The surface we are looking at is a patchwork of short helical stretches and loops, with exposed hydrophobic side chains lying among polar and charged ones. It belongs to our target, a flavodoxin-like fold domain-containing protein from Bacteroidota, and a 75-residue minibinder covers it mainly with two helices.

Here is the target: MKTLIVLAHPNYGASVSNKALLEAFKEGEVIVHDLGAAFKDGKFDVAAEQKLLEAHDRVIFQYPTYWFNVPTLLKQYLDEVFAHGWAYGGGGEALKGKEFAVVTTVGQPVTNYCKEILGFTIEEIVLPMKATISYVKGKFIGLVCLGRDKTLQAFIPDELSRAKEAYRRLAL

And here is the starting binder: DLYGKIDARTPEGREIIRMLVRAIRKEGRDAAAAAGRNVSDDVIRRHIKRSLKARYGVDAESPAFRPAVERALND

Every structure is predicted, and every effect on binding is judged from those predictions, with nothing measured. Substitutions are always in the binder, and the partners I name for a binder residue are always on the target.

We begin with A35L and R55K. Ala35, in the first helix, rests against Leu118. Arg55, in the second, lies against Pro109 and Ile156 and hydrogen-bonds to Thr111 and Asn112. Under this pair, predicted affinity goes up. Leu35 reaches the target's Phe68, Leu118 and Phe120, while Lys55 trades the hydrogen bonds for a salt bridge to Asp149. Either the hydrophobic burial or the charge pairing could be responsible, and both go into the current lead.

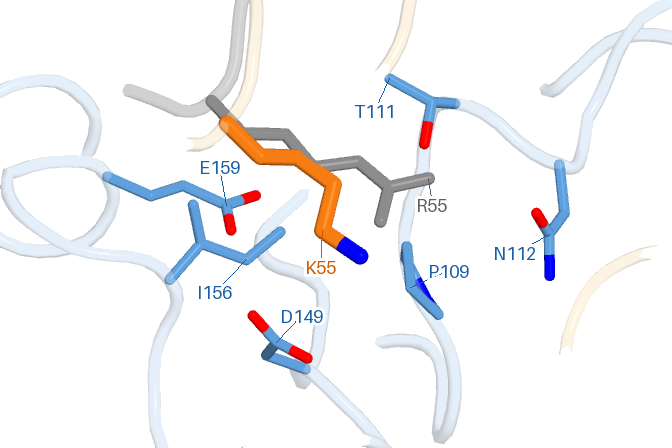
R55K, with the old side chain gray, the new one orange, and target residues including Pro109, Thr111 and Asp149 blue. Dashes in these pictures mark polar contacts in a single prediction; some don't hold up in repeat predictions, and the text doesn't count them.

Now take L20M, R37D, H47K and A54F. Leu20, in the first helix, has no steady partner, and the loop residue Arg37 hydrogen-bonds to the backbone of Lys115 and Ile117. In the second helix, His47 touches Thr111 and Ile117 and hydrogen-bonds to Asn112, while Ala54 grazes Thr111 and Arg162. The model says this set greatly weakens the interface, and it cannot place the binder reliably. Aspartate cannot donate arginine's hydrogen bonds, which may contribute. We keep none of them.

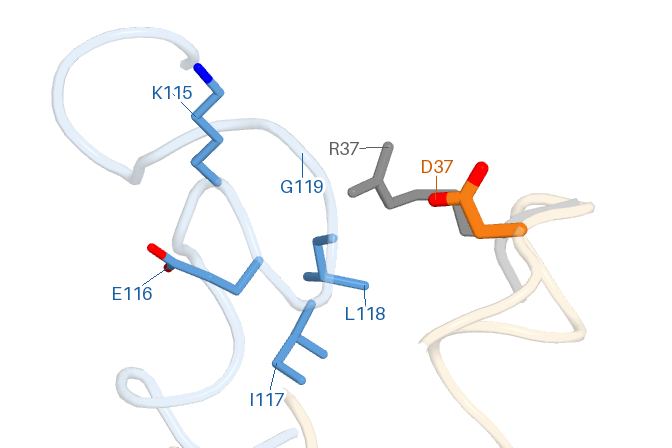
R37D, laid onto the earlier design's pose, beside target residues Lys115 to Gly119.

What about H47Q alone, replacing that ring beside Thr111, Asn112 and Ile117? Set against the current lead, its predicted binding is far worse, with no dependable pose. Glutamine can also hydrogen-bond, so perhaps this particular binder relies on the ring's shape. Histidine stays.

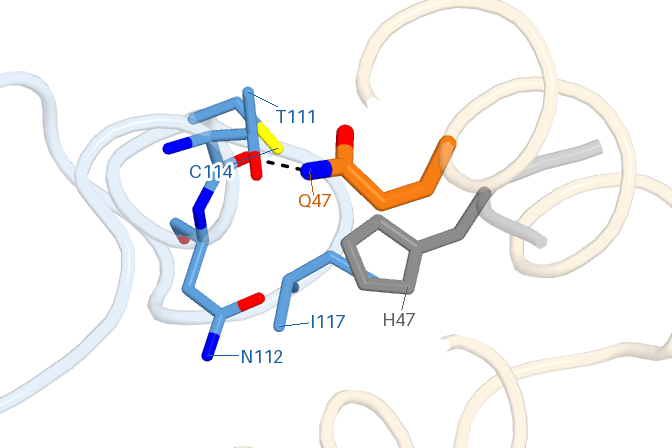
H47Q beside target residues Thr111, Asn112 and Ile117.

The next candidate combines Y3R, I24L, L35A and H47F. Tyr3, in the opening loop, touches Pro157 and hydrogen-bonds to Asp158, and Ile24, in the first helix, has no steady contact. Leu35 covers its hydrophobic cluster, and His47 bonds to Asn112. In silico, the combination should lower affinity sharply. No clear pose emerges, and we discard it. Alanine offers less surface and phenylalanine lacks a polar group, so either is a plausible cause.

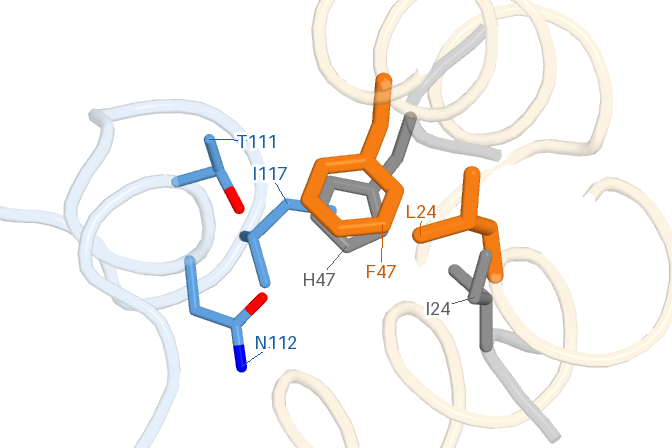
H47F and I24L, with target residues Thr111, Asn112 and Ile117.

With A31Q we enlarge a first-helix alanine that just brushes Gln108, Asn112, Ile117 and Leu118. Following this substitution, the target is expected to be bound less well than by the current lead. Gln31 hydrogen-bonds to Gln108, and the binder's Val39 meets Ile117. Those gains do not explain the decline, though confining a polar side chain may carry a cost. We keep alanine.

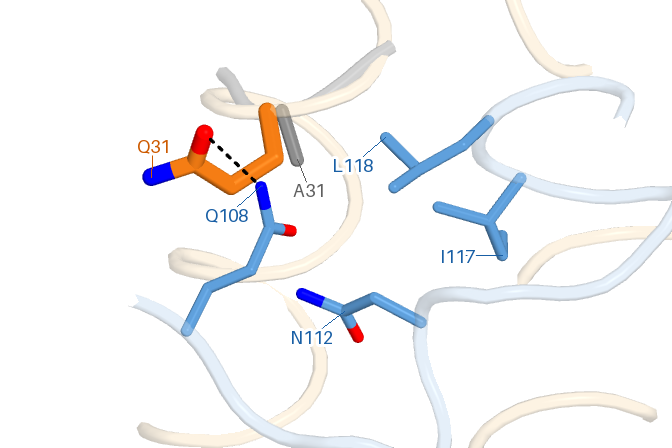
A31Q among target residues Gln108, Asn112, Ile117 and Leu118.

A31I puts a hydrophobic side chain in the same lightly touching spot. This one goes down as a large predicted regression, without a trustworthy pose. Since both a polar and a nonpolar replacement lose, I suspect there is little room here, and Ala31 remains.

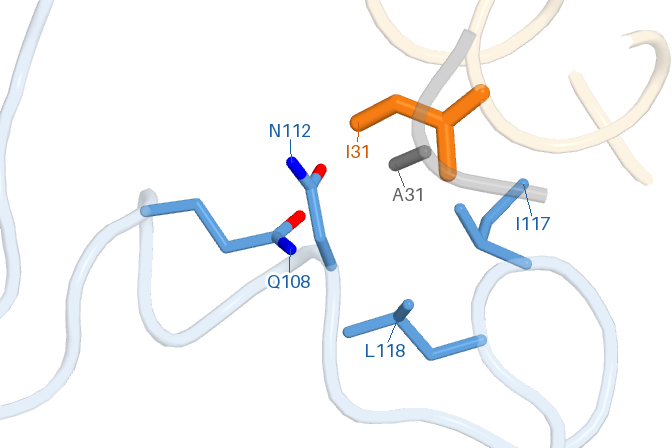
A31I among target residues Gln108, Asn112, Ile117 and Leu118.

E27A removes a first-helix glutamate that touches Pro109 and Lys150 and sits near the like charge of Asp149. Under E27A, computed affinity falls steeply, and the binder finds no settled position. Glutamate's contacts apparently outweigh any repulsion, so it stays.

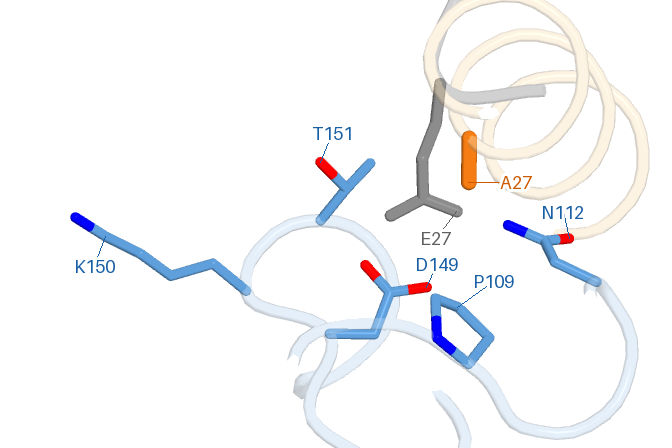
E27A near target residues Pro109, Asp149 and Lys150.

With L35M we return to the leucine against the target's Phe68, Leu118 and Phe120. The model says the substitution strengthens the interface. Met35 keeps Leu118 and Phe120 but gives up Phe68, and elsewhere the binder's Ile16 meets Phe155. A flexible, unbranched chain may let the whole helix settle more comfortably. This becomes the current lead.

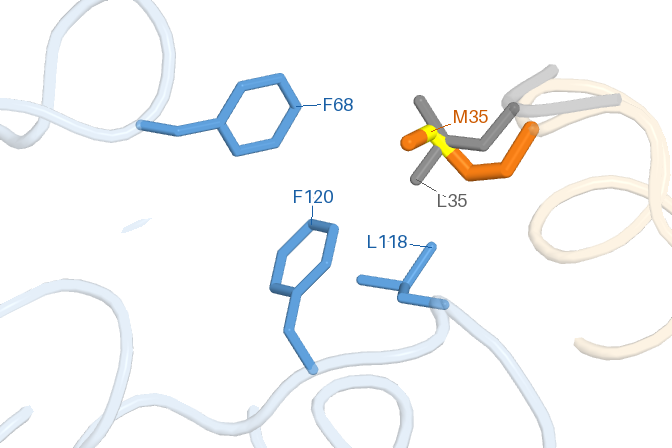
L35M against target residues Phe68, Leu118 and Phe120.

Next come L20S, E27M, R37D and R50K. Here Leu20 touches Leu152, Glu27 touches Pro109 and bonds to Asn112, Arg37 holds the target backbone, and Arg50, in the second helix, pairs with Glu116. Compared with the current lead, modelled binding is judged far worse. With no reliable pose, I can only suggest that losing hydrophobic contact and hydrogen bonds together is too costly. The lead is unchanged.

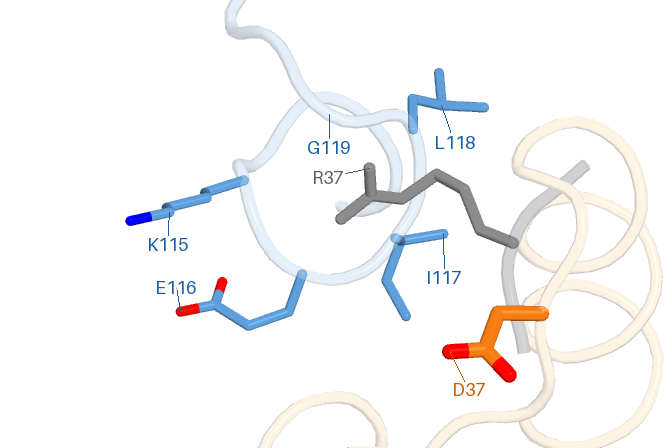
R37D, superimposed on the earlier design's pose, with target residues Lys115 to Gly119.

Consider Y3R, I24L, K55R and Y56M. In the current lead, Tyr3 and Ile24 have no steady partners, Lys55 touches Thr111 and pairs with Asp149, and its helix neighbour Tyr56 rests on Pro157. In silico, these should raise affinity. Arg55 keeps the salt bridge, hydrogen-bonds to Thr111 and reaches Pro109 and Leu152. Leu24 also meets Leu152, Met56 spans Leu152, Phe155 and Pro157, and the binder's Glu27 bonds to Thr151. Better hydrophobic coverage may outweigh placing Arg3 near the positive Arg162. All four are carried forward.

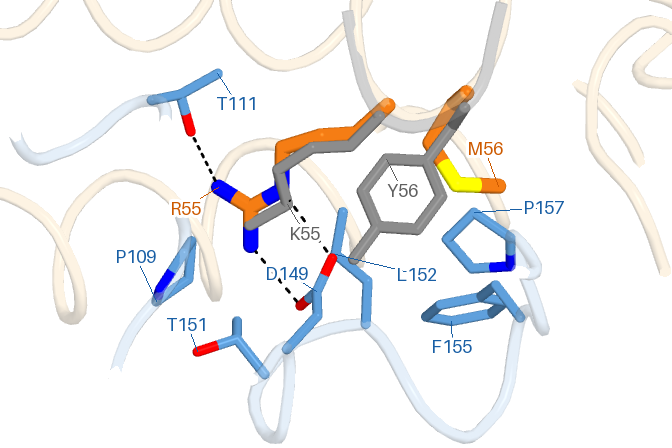
K55R and Y56M, with target residues including Thr111, Asp149, Leu152 and Phe155.

Then we have R3W, M35V, R50Y and R55K. Arg3 lies against Arg162, Met35 covers Leu118 and Phe120, Arg50 pairs with Glu116, and Arg55 makes the network we just met. Following these changes, the target is predicted to be bound far less well. Trp3 finds no steady partner, Val35 misses Phe120, Tyr50 swaps a salt bridge for contact with Thr111, and Lys55 retains only Thr111 and Asp149. The losses probably add up, and we drop the set.

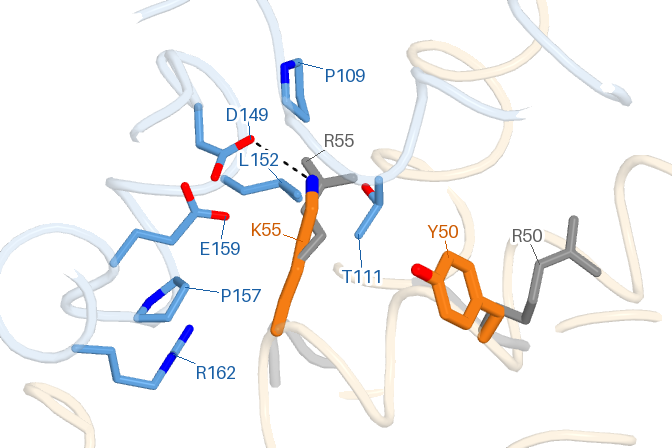
R55K and R50Y, with target residues including Pro109, Thr111, Asp149 and Leu152.

Another candidate carries M19W, L20V, H47Q and V58L. Met19 and Leu20 both touch Phe155 from the first helix, His47 still sits against Thr111, Asn112 and Ile117, and the loop residue Val58 has no steady contact. We can enter this as a predicted improvement, and it becomes the current lead. Trp19 lies against Phe155, Val20 touches Leu152 and Phe155, and Leu58 remains unengaged. Gln47 hydrogen-bonds to Asn112 and the backbone of Thr111. Remember that H47Q alone fares badly in an earlier binder. Its effect may depend on the surrounding packing, or its companions may cover its cost.

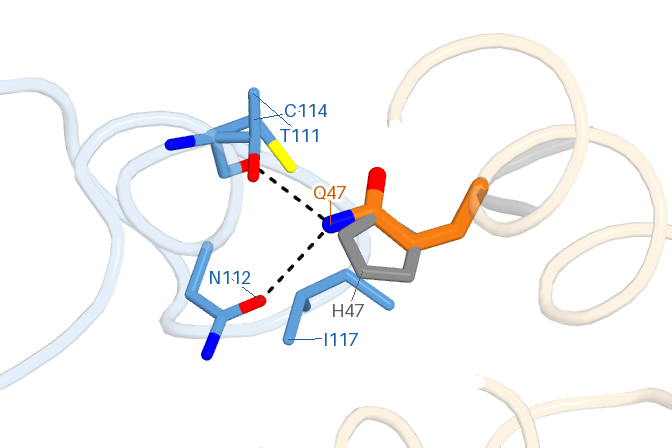
H47Q with target residues Thr111, Asn112, Cys114 and Ile117.

Now try V20L, M35A, Q47F and L58V. These alter Val20 on Leu152 and Phe155, Met35 on Leu118 and Phe120, the hydrogen-bonding Gln47, and the unengaged Leu58. Under this set, predicted affinity drops a long way. Leu20 loses Leu152, Ala35 loses Phe120, and Phe47 touches Asn112 and Ile117 without hydrogen bonds. Any of these could matter, and none of the substitutions is kept.

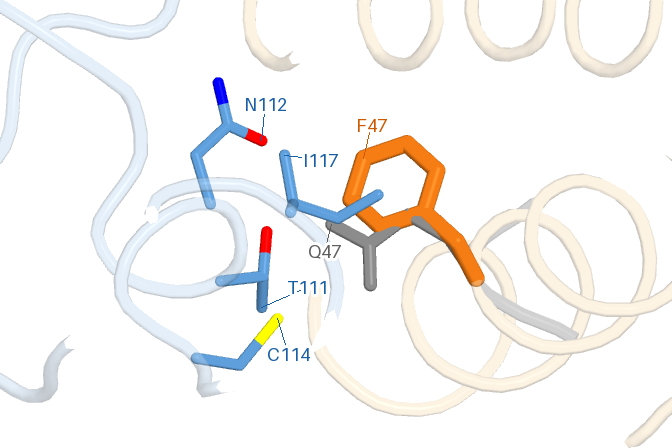
Q47F beside target residues Thr111, Asn112 and Ile117.

M35V and A54E change the methionine on Leu118 and Phe120 and the alanine that skims Thr111 and Arg162. The model says the pair weakens the interface. Glu54 touches Thr111 and bonds through its backbone to Arg162, but Val35 falls short of Phe120, and the binder's Ala32 leaves Ile117. Lost reach at position 35 is a likely cause, though it is not isolated. The lead stands.

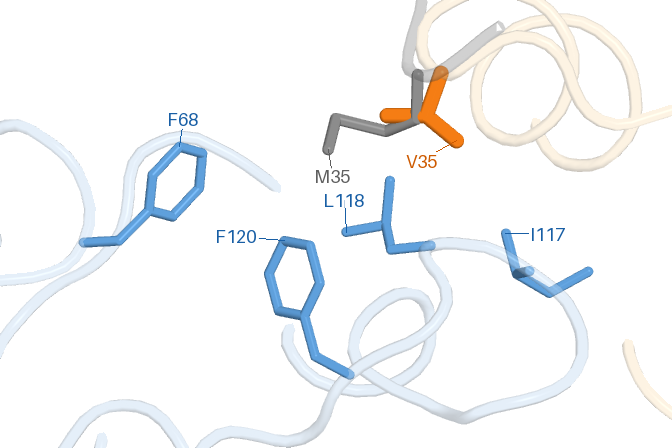
M35V against target residues Phe68, Leu118 and Phe120.

R50Q replaces an arginine that now only brushes Thr111 and Cys114. Against the current lead, its computed binding is judged worse. Gln50 has no steady partner, the binder's Arg46 loses its salt bridge to Glu116, and Gln47 loses its bond to Asn112. Arg50 may therefore support its neighbours, and we retain it.

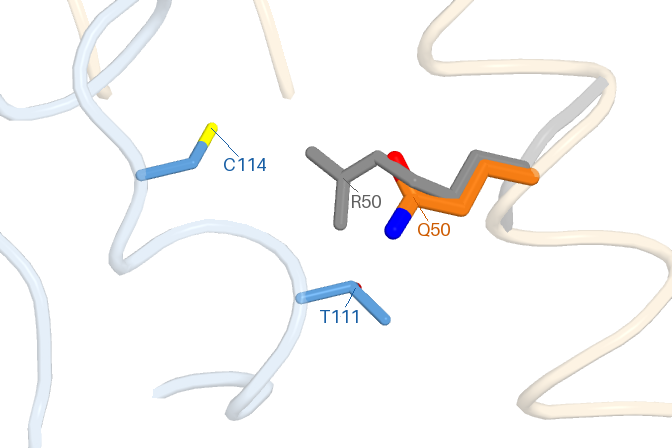
R50Q near target residues Thr111 and Cys114.

The best design overall is thus the candidate that introduces M19W, L20V, H47Q and V58L. Relative to the start it also carries Y3R, I24L, A35M and Y56M, and it is predicted to bind far better, with a confidently modelled interface.

Here is its sequence: DLRGKIDARTPEGREIIRWVVRALRKEGRDAAAAMGRNVSDDVIRRQIKRSLKARMGLDAESPAFRPAVERALND

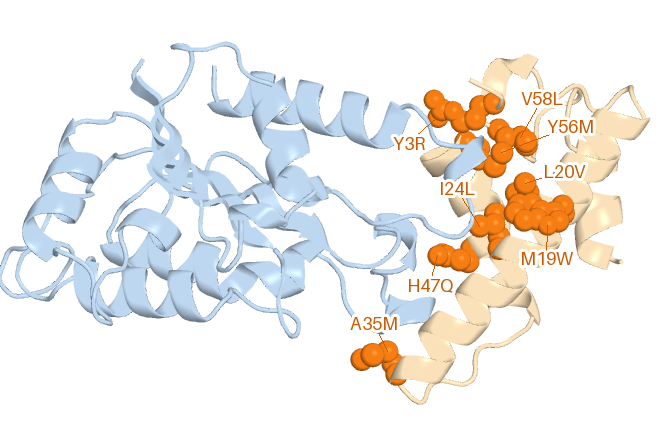
The whole final complex, with the target pale blue, the binder pale orange, and side chains that differ from the start as orange spheres.

So what does this target want? The predictions favor hydrophobic cover in two places. The target's Leu118 and Phe120 suit a long side chain at binder position 35, with methionine ahead of leucine. Its Leu152 and Phe155 suit a nonpolar group formed by the binder's Leu2, Ile16, Trp19, Val20, Leu24 and Met56, whose individual contributions we cannot separate.

Around these patches, the predictions favor polar partners: Arg55 for Asp149 and Thr111, Glu27 for Thr151, Arg37 for the backbone of Lys115 and Ile117, and Arg46 for Glu116, with Arg50 nearby. Position 47 does best with a hydrogen-bonding residue facing Asn112, either histidine or glutamine depending on the rest of the binder. The models argue against enlarging Ala31, trimming Glu27 or neutralizing Arg50. Less directly, because these come only in combinations, they also disfavor a short side chain at 35, aspartate at 37 and phenylalanine at 47.